# Antibody Fv design against a Ralstonia HTH luxR-type domain-containing protein

Target, the HTH luxR-type domain-containing protein from Ralstonia: MLAERSPLAQLQERLAPHESRVLHLLLTEAAEKQIAEQLGLAISTTHSYITNVYRKFGVRGRAGLMSLWLKEMQNR

Starting Fv (heavy chain H: and light chain L:, each numbered sequentially): VH: QVQLQQSGAELVKPGASVKISCKASGYTFTSYDMNWVKQRPGKGLEWIGQITPYTGVTNYNGKFKGKATLTADKSSSTAYMQFSSLTSEDSAVYFCARDLPLKPGEEQYWGQGTTLTVSS VL: DIQMTQTTSSLSASLGDRVSISCRASQDIGKFLNWYQQKPDGTVKLLIHYTSKLESGVPSRFSGSGFGTDYSLTITNLEQEDIATYFCQQDKSYPMTFGAGTKLEIK

The predicted pose of the binder on its target:
């Protein structure tokens, strides 16, 4: 039996498909405008999805998100 | 040069298990989710599920939950789909497909397909 | 689960024609609708994502439109290379789902 999933994995399971794509883009240096252009979304819609991703991960912004992601990488 | 290379055709008996591989090259494997799609002869496409290689998080079509298991090996940049308790209904071509492009000008990539035949 | 319906399974048209392929979702999918082309040799290609965003390398004679539950793919100036089966697919929510496909033939 596997141990409990990491907190990061549990949070990620709650994402919709478009939120998973936003997550991957937020882990790059892409600005909100670039994310909107790539996904074909309006800027305001993109901002809402980004805000939802931050809320689901319990972070205030990209720096917090990247900190959580780096902690996950410590298993390597 | 992005490439998704799938393992070769499989001929198996009912009740057996099989593991299909999808080796990725030409991009950062952990930056994209990987999808798996079923196509029976003369039929449409069915989404089986998706895996995030970095975390191992999966999302399954309920129809395939308990039938298919998706995994990823980050060290070899390879995604896997394992089937158990195979029946003739599982005979199909199976594709891996990288998720939608995340960079301007980028294409979406599909594997060449793996034919699975379940026969007595 | 969101069901995707393509009521036309097969469509015949002449070279140079304008054709439209319809796709209906069982609920509002917020324009999260993609179009795929499968050539007779089995290769699959993404044509359009998010209803109308044309993918790199796809000819401009392809276009997509739609709102709510009703979507369409339009091909103008039909060419021989457009012989294929066309699938719509929603990615609004998991599980992602495909329509049954519309086979386009040249008469």
């Amino acid at each position: 039996m596997l141990a409990e999933r990491s907190p990061l994995a549990q949070l990620q399971e709650r994402l919709a498909p478009h939120e998973s794509r936003v997550l991957h883009l937020l882990l790059t240096e892409a600005a909100e405008k670039q994310i909107a252009e790539q996904l074909g979304l309006a800027i305001s819609t993109t901002h809402s999805y980004i805000t939802n991703v931050y809320r689901k991960f319990g972070v205030r912004g990209r720096a917090g998100l990247m900190s959580l992601w780096l902690k996950e990488m410590q298993n390597r | 040069q992005v490439q998704l290379q799938q393992s070769g055709a499989e001929l198996v008996k009912p009740g057996a298990s099989v593991k299909i591989s999808c080796k990725a090259s030409g991009y950062t494997f952990t930056s994209y989710d990987m999808n798996w799609v079923k196509q029976r002869p003369g039929k449409g496409l069915e989404w089986i599920g998706q895996i995030t290689p970095y975390t191992g998080v999966t999302n399954y079509n309920g129809k395939f939950k308990g039938k298919a298991t998706l995994t990823a090996d980050k060290s070899s940049s390879t995604a896997y789909m394992q089937f158990s308790s195979l029946t003739s209904e599982d005979s199909a071509v199976y594709f891996c497909a990288r998720d939608l492009p995340l960079k301007p000008g980028e294409e979406q990539y599909w594997g060449q397909g793996t034919t699975l035949t379940v026969s007595s | 689960d969101i069901q995707m319906t393509q009521t036309t399974s097969s469509l015949s048209a002449s070279l140079g024609d304008r054709v439209s392929i319809s796709c209906r979702a069982s609920q509002d999918i917020g324009k999260f609708l993609n179009w795929y082309q499968q050539k007779p040799d089995g290769t699959v290609k993404l044509l359009i994502h998010y209803t109308s965003k044309l993918e790199s390398g796809v000819p401009s004679r392809f276009s997509g439109s739609g709102f709510g539950t009703d979507y369409s793919l339009t091909i103008t100036n039909l060419e021989q290379e457009d012989i294929a089966t066309y699938f719509c697919q929603q990615d609004k929510s998991y599980p992602m789902t495909f329509g049954a496909g519309t086979k386009l033939e040249i008469k």

All structures and binding effects described here are model predictions, and none is an experimental finding.

## CDR-H2 and target Q12

Trial 1 made H:T55->N in CDR-H2, where the threonine hydrogen-bonded to target Q12 and lay against W69. Predicted binding improved, and the variant became the running best. The asparagine kept the Q12 bond, gave up the W69 contact and bonded to target R76 through its backbone. A small amide may suit this spot, although contacts also shifted elsewhere, leaving the cause uncertain.

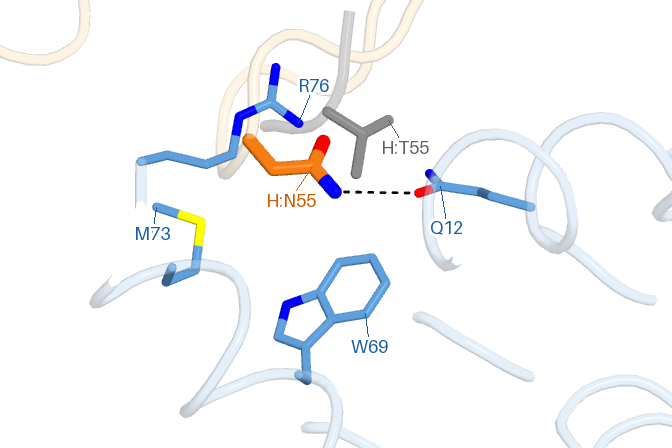
H:T55->N, with the old side chain in gray, the new one in orange, and target Q12, W69, M73 and R76 in blue. These views use one predicted model apiece and draw its polar contacts as dashes; some don't hold up in repeat predictions, and the text doesn't count them.

Trial 2 tested H:V57->T at a valine that rested on target A9 and Q12. The substitution was predicted to be deleterious and was dropped. Threonine, similar in shape to valine, preserved the packing and added a hydrogen bond to Q12, so the contacts did not explain the loss.

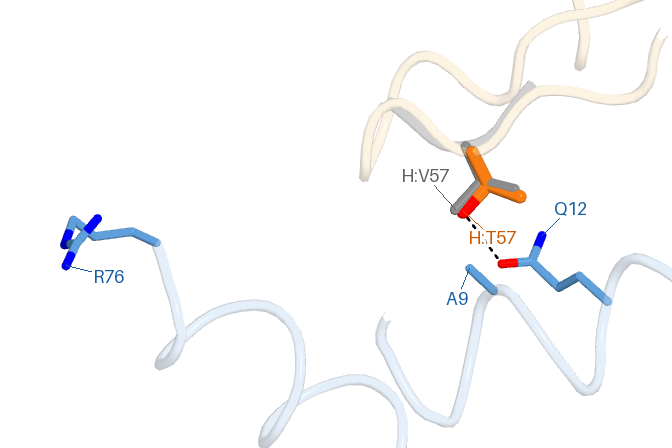
H:V57->T beside target A9, Q12 and R76.

## CDR-H3 and the surrounding loops

Trial 3 combined H:T58->W/H:L100->V/L:F32->E. H:T58 only grazed target E13, H:L100 leaned on R21, and L:F32 in CDR-L1 sat against H18 and Y49. The variant was expected to be a weaker binder than the running best. The tryptophan made little contact, the valine still reached R21, and the glutamate hydrogen-bonded to H18 and Y49. Burying a charge may have cost more than those bonds repaid, but no substitution was isolated.

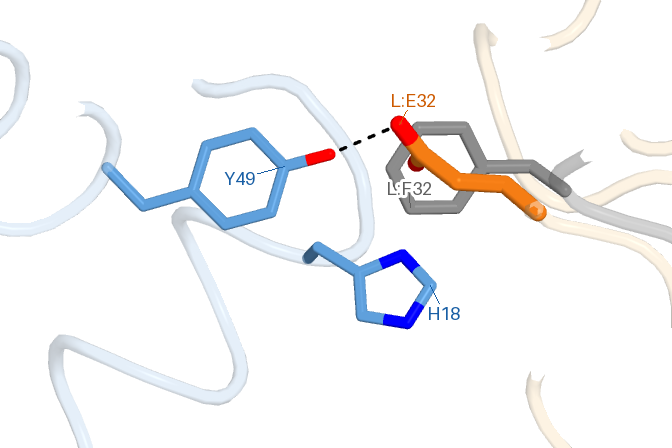
L:F32->E with target H18 and Y49.

Trial 4 introduced H:L102->Y in CDR-H3, where the leucine had no persistent target contact in the running best. Predicted binding was reduced. The tyrosine merely brushed target Q38, suggesting that the larger ring found no useful surface, though the contacts offered no clear reason for a penalty.

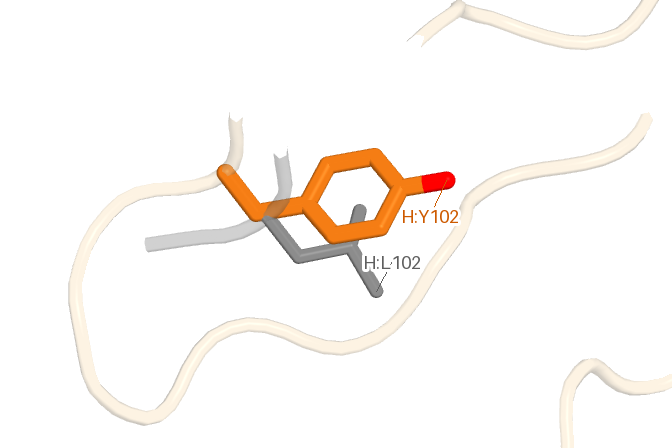
H:L102->Y, with no target residue near enough to be drawn.

In trial 5, H:D99->V replaced a CDR-H3 aspartate that lay against target R21 and formed a salt bridge with it. This was expected to reduce affinity sharply. Valine made no lasting contact with the target. Because the substitution came alone, it was good evidence that the positively charged R21 favored an acidic partner here.

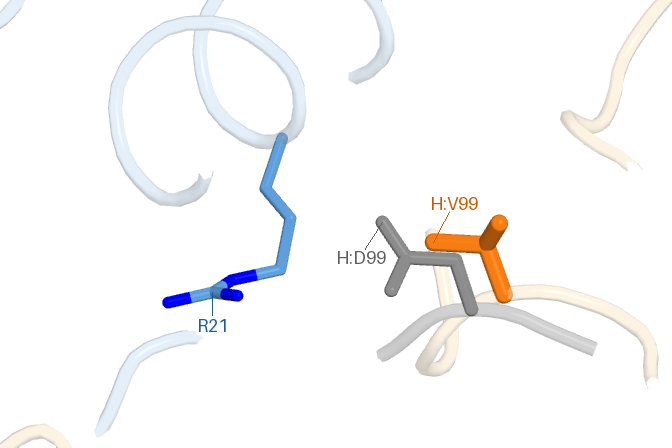
H:D99->V next to target R21.

## CDR-H2 along target Q12, E13 and W69

Trial 6 made H:N55->I, replacing the asparagine that hydrogen-bonded to target Q12 and, by its backbone, to R76. The result was expected to be a weaker binder, so asparagine stayed. Isoleucine retained the backbone bond and nestled against target L8, W69 and E72, but its side chain could not bond to Q12. The extra packing apparently did not make up for that polar interaction.

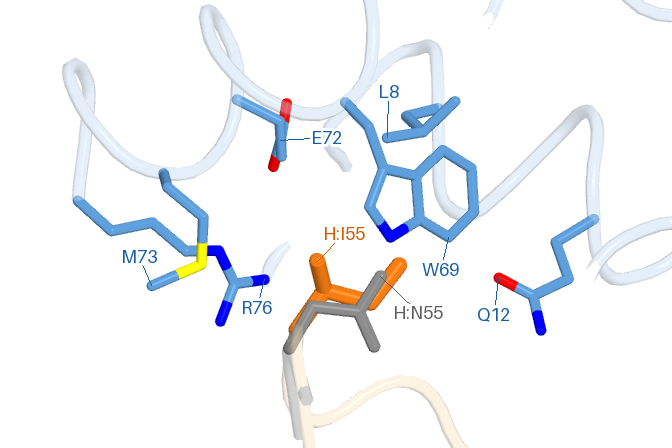
H:N55->I among target L8, Q12, W69, E72 and R76.

Trial 7 joined H:T52->A/H:N55->S/L:K92->T. H:T52 bonded to target Q12 and rested on H24, H:N55 bonded to Q12 and R76, and L:K92 skirted A16, P17 and H18. The set was predicted to be strongly deleterious. Alanine lost the Q12 bond and H24 packing, while serine kept its own Q12 bond and met A9 but lost R76. L:T92 remained peripheral. Removing the H:T52 hydroxyl was a plausible cause, though it was not tested separately.

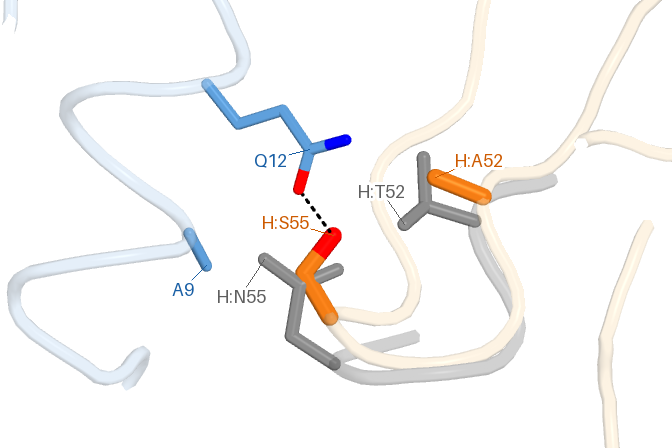
H:N55->S and H:T52->A near target A9 and Q12, with the old binder overlaid on the new pose.

Trial 8 brought together H:Y54->L/H:N59->H/L:Y50->Q. H:Y54 lay on target W69 and M73, H:N59 scarcely reached E13, and L:Y50 in CDR-L2 rested against L41. The combination was expected to enhance affinity and became the running best. Leucine covered the same hydrophobic residues, histidine pressed against E13 and hydrogen-bonded to its backbone, and glutamine only skimmed L39 and L41. Elsewhere, H:L102 settled against target R21 and H24, and the H:S31 backbone bonded to H24. The new hold on E13 may have helped, but the gain belonged to the set as a whole.

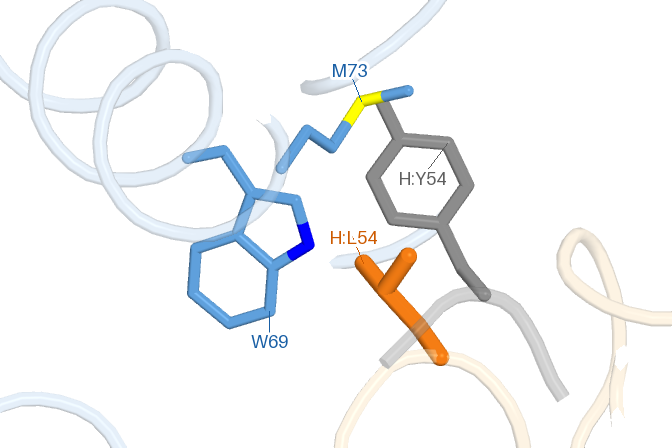
H:Y54->L with target W69 and M73.

## CDR-H1 and the CDR3 loops

Trial 9 tested H:D33->V/H:P101->G/L:S93->A. H:D33 lay against target H24 and hydrogen-bonded to it, the H:P101 backbone bonded to Q38, and L:S93 was only marginally in contact with P17. Predicted binding was greatly reduced. The Fv could not be placed reliably, so its new contacts were unknown. Losing the polar partner of H24 could have contributed, as could loosening CDR-H3 with glycine.

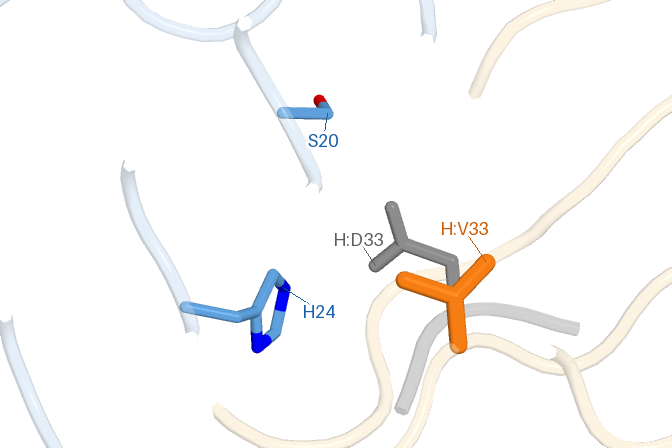
H:D33->V beside target S20 and H24.

Trial 10 made H:T30->Y at a CDR-H1 position that just reached target H24. It was predicted to be deleterious. Tyrosine engaged H24 no more than threonine had, so the added bulk gained no packing, and the contacts left the decline unexplained.

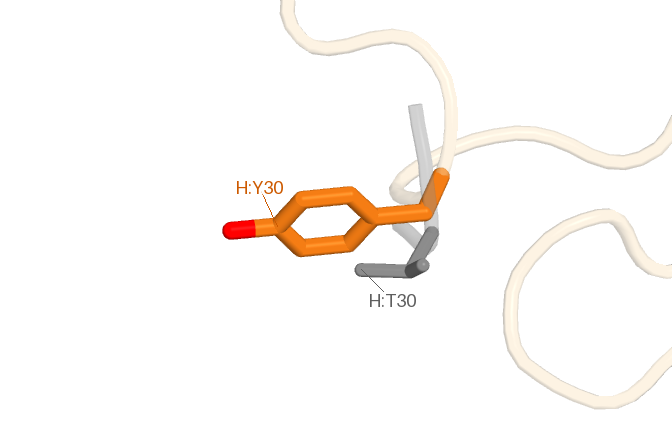
H:T30->Y, with no target residue within drawing distance.

Trial 11 combined H:K103->T/H:P104->L/L:Y94->H. Both heavy-chain residues were loosely associated with target Q38, whereas L:Y94 in CDR-L3 covered A16 and P17 and hydrogen-bonded to S20. The variant was expected to be a much weaker binder. No dependable binding arrangement emerged. The shorter histidine may have been unable to supply both the packing and the bond of tyrosine, although the CDR-H3 substitutions could also have been responsible.

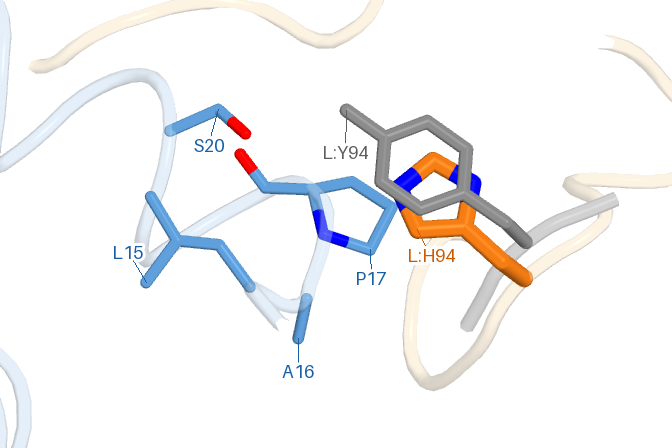
L:Y94->H overlaid on the earlier design's pose, with target L15, A16, P17 and S20.

Trial 12 introduced H:L102->I/L:Q50->E/L:Y94->L. H:L102 now lay across target R21, H24 and L25, L:Q50 brushed L39 and L41, and L:Y94 engaged A16, P17 and S20. Predicted binding fell steeply, leaving the trial 8 design as the running best. The modelled complex was too uncertain to interpret. Loss of L:Y94 was shared with trial 11 and was a reasonable suspect, but the altered branching at H:102 and the new charge at L:50 could not be excluded.

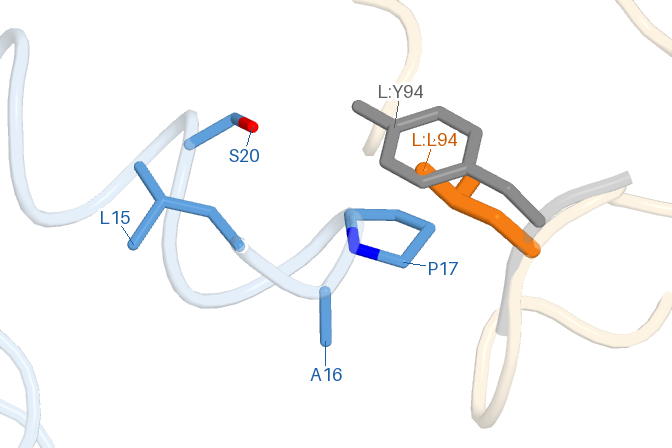
L:Y94->L superimposed on the earlier design's pose, near target L15, A16, P17 and S20.

## The light chain at target H18 and R21, with the heavy-chain loops

Trial 13 made H:V57->T/H:P104->S/L:F32->L. The valine sat on target A9 and Q12, the proline grazed Q38, and the phenylalanine met H18 and Y49. Together they were predicted to be beneficial, and all three entered the running best. Threonine added a Q12 hydrogen bond, serine stayed peripheral, and leucine kept H18 but released Y49. In addition, H:D99 packed against target R21, L:Y94 extended to L15, and L:K53 bonded to the G40 backbone. Since H:V57->T alone had reduced predicted binding in trial 2, the gain probably depended on its companions or on the substitutions adopted in trial 8.

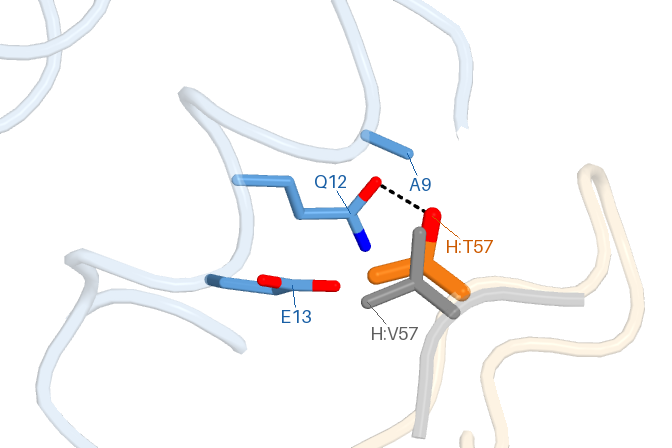
H:V57->T with target A9, Q12 and E13.

Trial 14 tested L:L32->R at the leucine resting on target H18. A large reduction in affinity was expected. The variant had no trustworthy placement on the target. A long, positively charged side chain may have been hard to accommodate near H18 and the similarly charged R21.

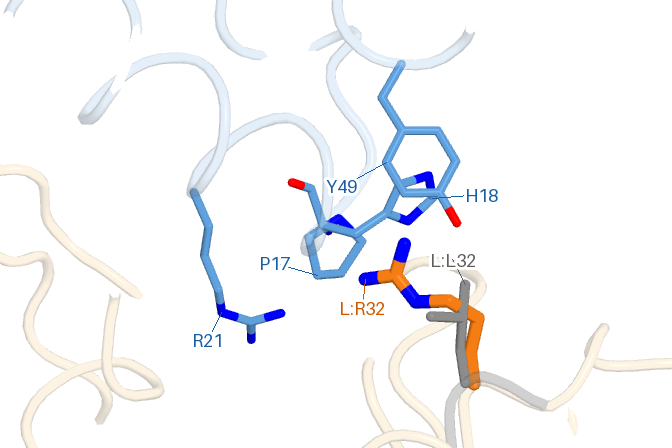
L:L32->R overlaid on the earlier design's pose, with target P17, H18, R21 and Y49.

Trial 15 combined L:L32->F/L:D91->E/L:K92->E. L:L32 contacted target H18, L:D91 formed a salt bridge with R21, and L:K92 lay at the fringe of A16, P17 and H18. Predicted binding was markedly reduced. Yet phenylalanine regained Y49, L:E91 kept the salt bridge, and L:E92 remained marginal. The contacts did not account for the result; strain from the longer acid or the adjacent charge reversal were possibilities.

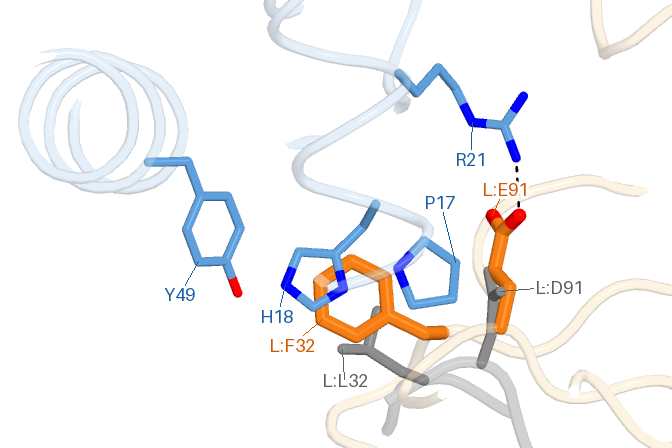
L:D91->E and L:L32->F near target P17, H18, R21 and Y49.

Trial 16 joined H:D33->S/H:S104->V/L:Y94->T. H:D33 bonded to target H24, H:S104 lightly touched Q38, and L:Y94 spanned L15, A16 and P17 while bonding to S20. This design was expected to be a far weaker binder. It adopted a different pose, in which neither new heavy-chain residue held a stable contact and L:T94 hydrogen-bonded to target N52. Shortening H:D33 and L:Y94 together may have removed the support for the original orientation.

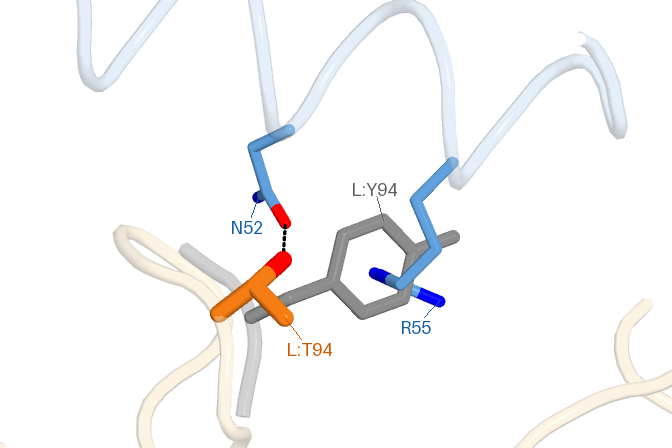
L:Y94->T near target N52 and R55, with the old binder overlaid on the new pose.

In trial 17, L:D91->L replaced the CDR-L3 aspartate that was paired with target R21. The substitution was predicted to be highly deleterious. No reliable complex was obtained. Leucine cannot form a salt bridge, and together with trial 5 this suggested that R21 needed a carboxylate from each chain.

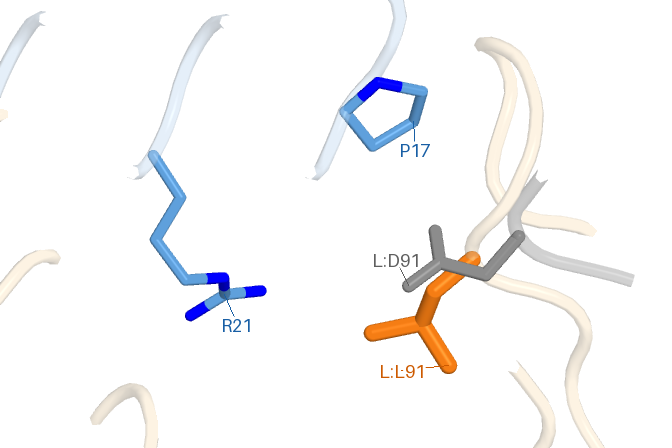
L:D91->L beside target P17 and R21.

Trial 18 made H:Y32->W/H:N55->Q/L:L32->N. H:Y32 had a glancing contact with target H24, H:N55 bonded to Q12, and L:L32 leaned on H18. The set was expected to reduce affinity substantially and was not kept. Tryptophan only brushed target L25, glutamine kept the Q12 bond and reached W69, and asparagine hydrogen-bonded to H18. Further polar contacts appeared, but H:T52 lost its Q12 bond and H:L102 withdrew from R21 and H24. Those losses may have outweighed the gains.

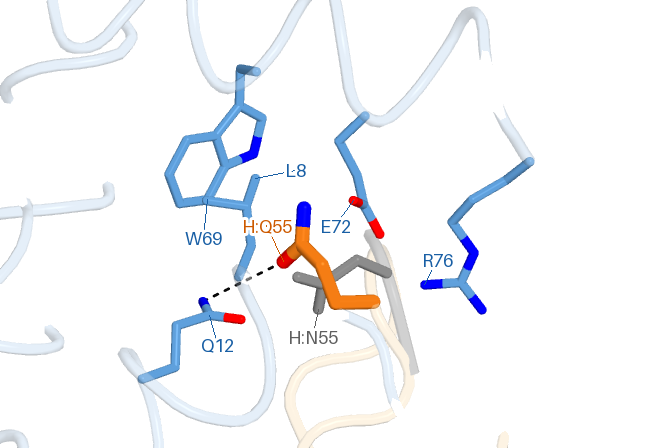
H:N55->Q among target L8, Q12, W69, E72 and R76.

## The interface as a whole

The best design overall came from trial 13 and was expected to be a much stronger binder than the starting Fv, with a confidently modelled interface. It carried H:Y54->L/H:T55->N/H:V57->T/H:N59->H/H:P104->S/L:F32->L/L:Y50->Q.

Final Fv: VH: QVQLQQSGAELVKPGASVKISCKASGYTFTSYDMNWVKQRPGKGLEWIGQITPLNGTTHYNGKFKGKATLTADKSSSTAYMQFSSLTSEDSAVYFCARDLPLKSGEEQYWGQGTTLTVSS VL: DIQMTQTTSSLSASLGDRVSISCRASQDIGKLLNWYQQKPDGTVKLLIHQTSKLESGVPSRFSGSGFGTDYSLTITNLEQEDIATYFCQQDKSYPMTFGAGTKLEIK

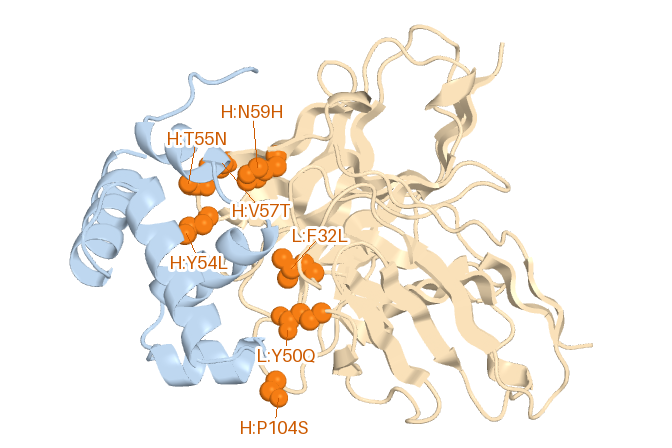
The whole final complex, with the target in pale blue, the binder in pale orange and side chains that differ from the start as orange spheres.

The predictions most clearly favored aspartates at H:99 and L:91 to pair with target R21, with leucines at H:100 and H:102 packed alongside. They also favored keeping H:D33 against target H24, and L:Y94 over L15 to P17 with its bond to S20, although that evidence came from combined substitutions.

Around target Q12, the preferred design offered small polar side chains at H:T52, H:N55 and H:T57, the last favored only in combination. H:L54 supplied a hydrophobic surface for target W69, and H:H59 bonded to the E13 backbone. On the light chain, the uncharged, hydrophobic L:L32 met target H18, while L:Q50 and L:K53 bonded to the backbone of L39 and G40, respectively.

The predictions disfavored hydrophobic replacements for either acid at R21, isoleucine at H:55, and tyrosine at H:30 or H:102. Every variant with a charged or polar residue at L:32 also had reduced predicted binding, though only arginine was tested alone. An added hydrogen bond or packing contact was not by itself a dependable sign of higher predicted affinity.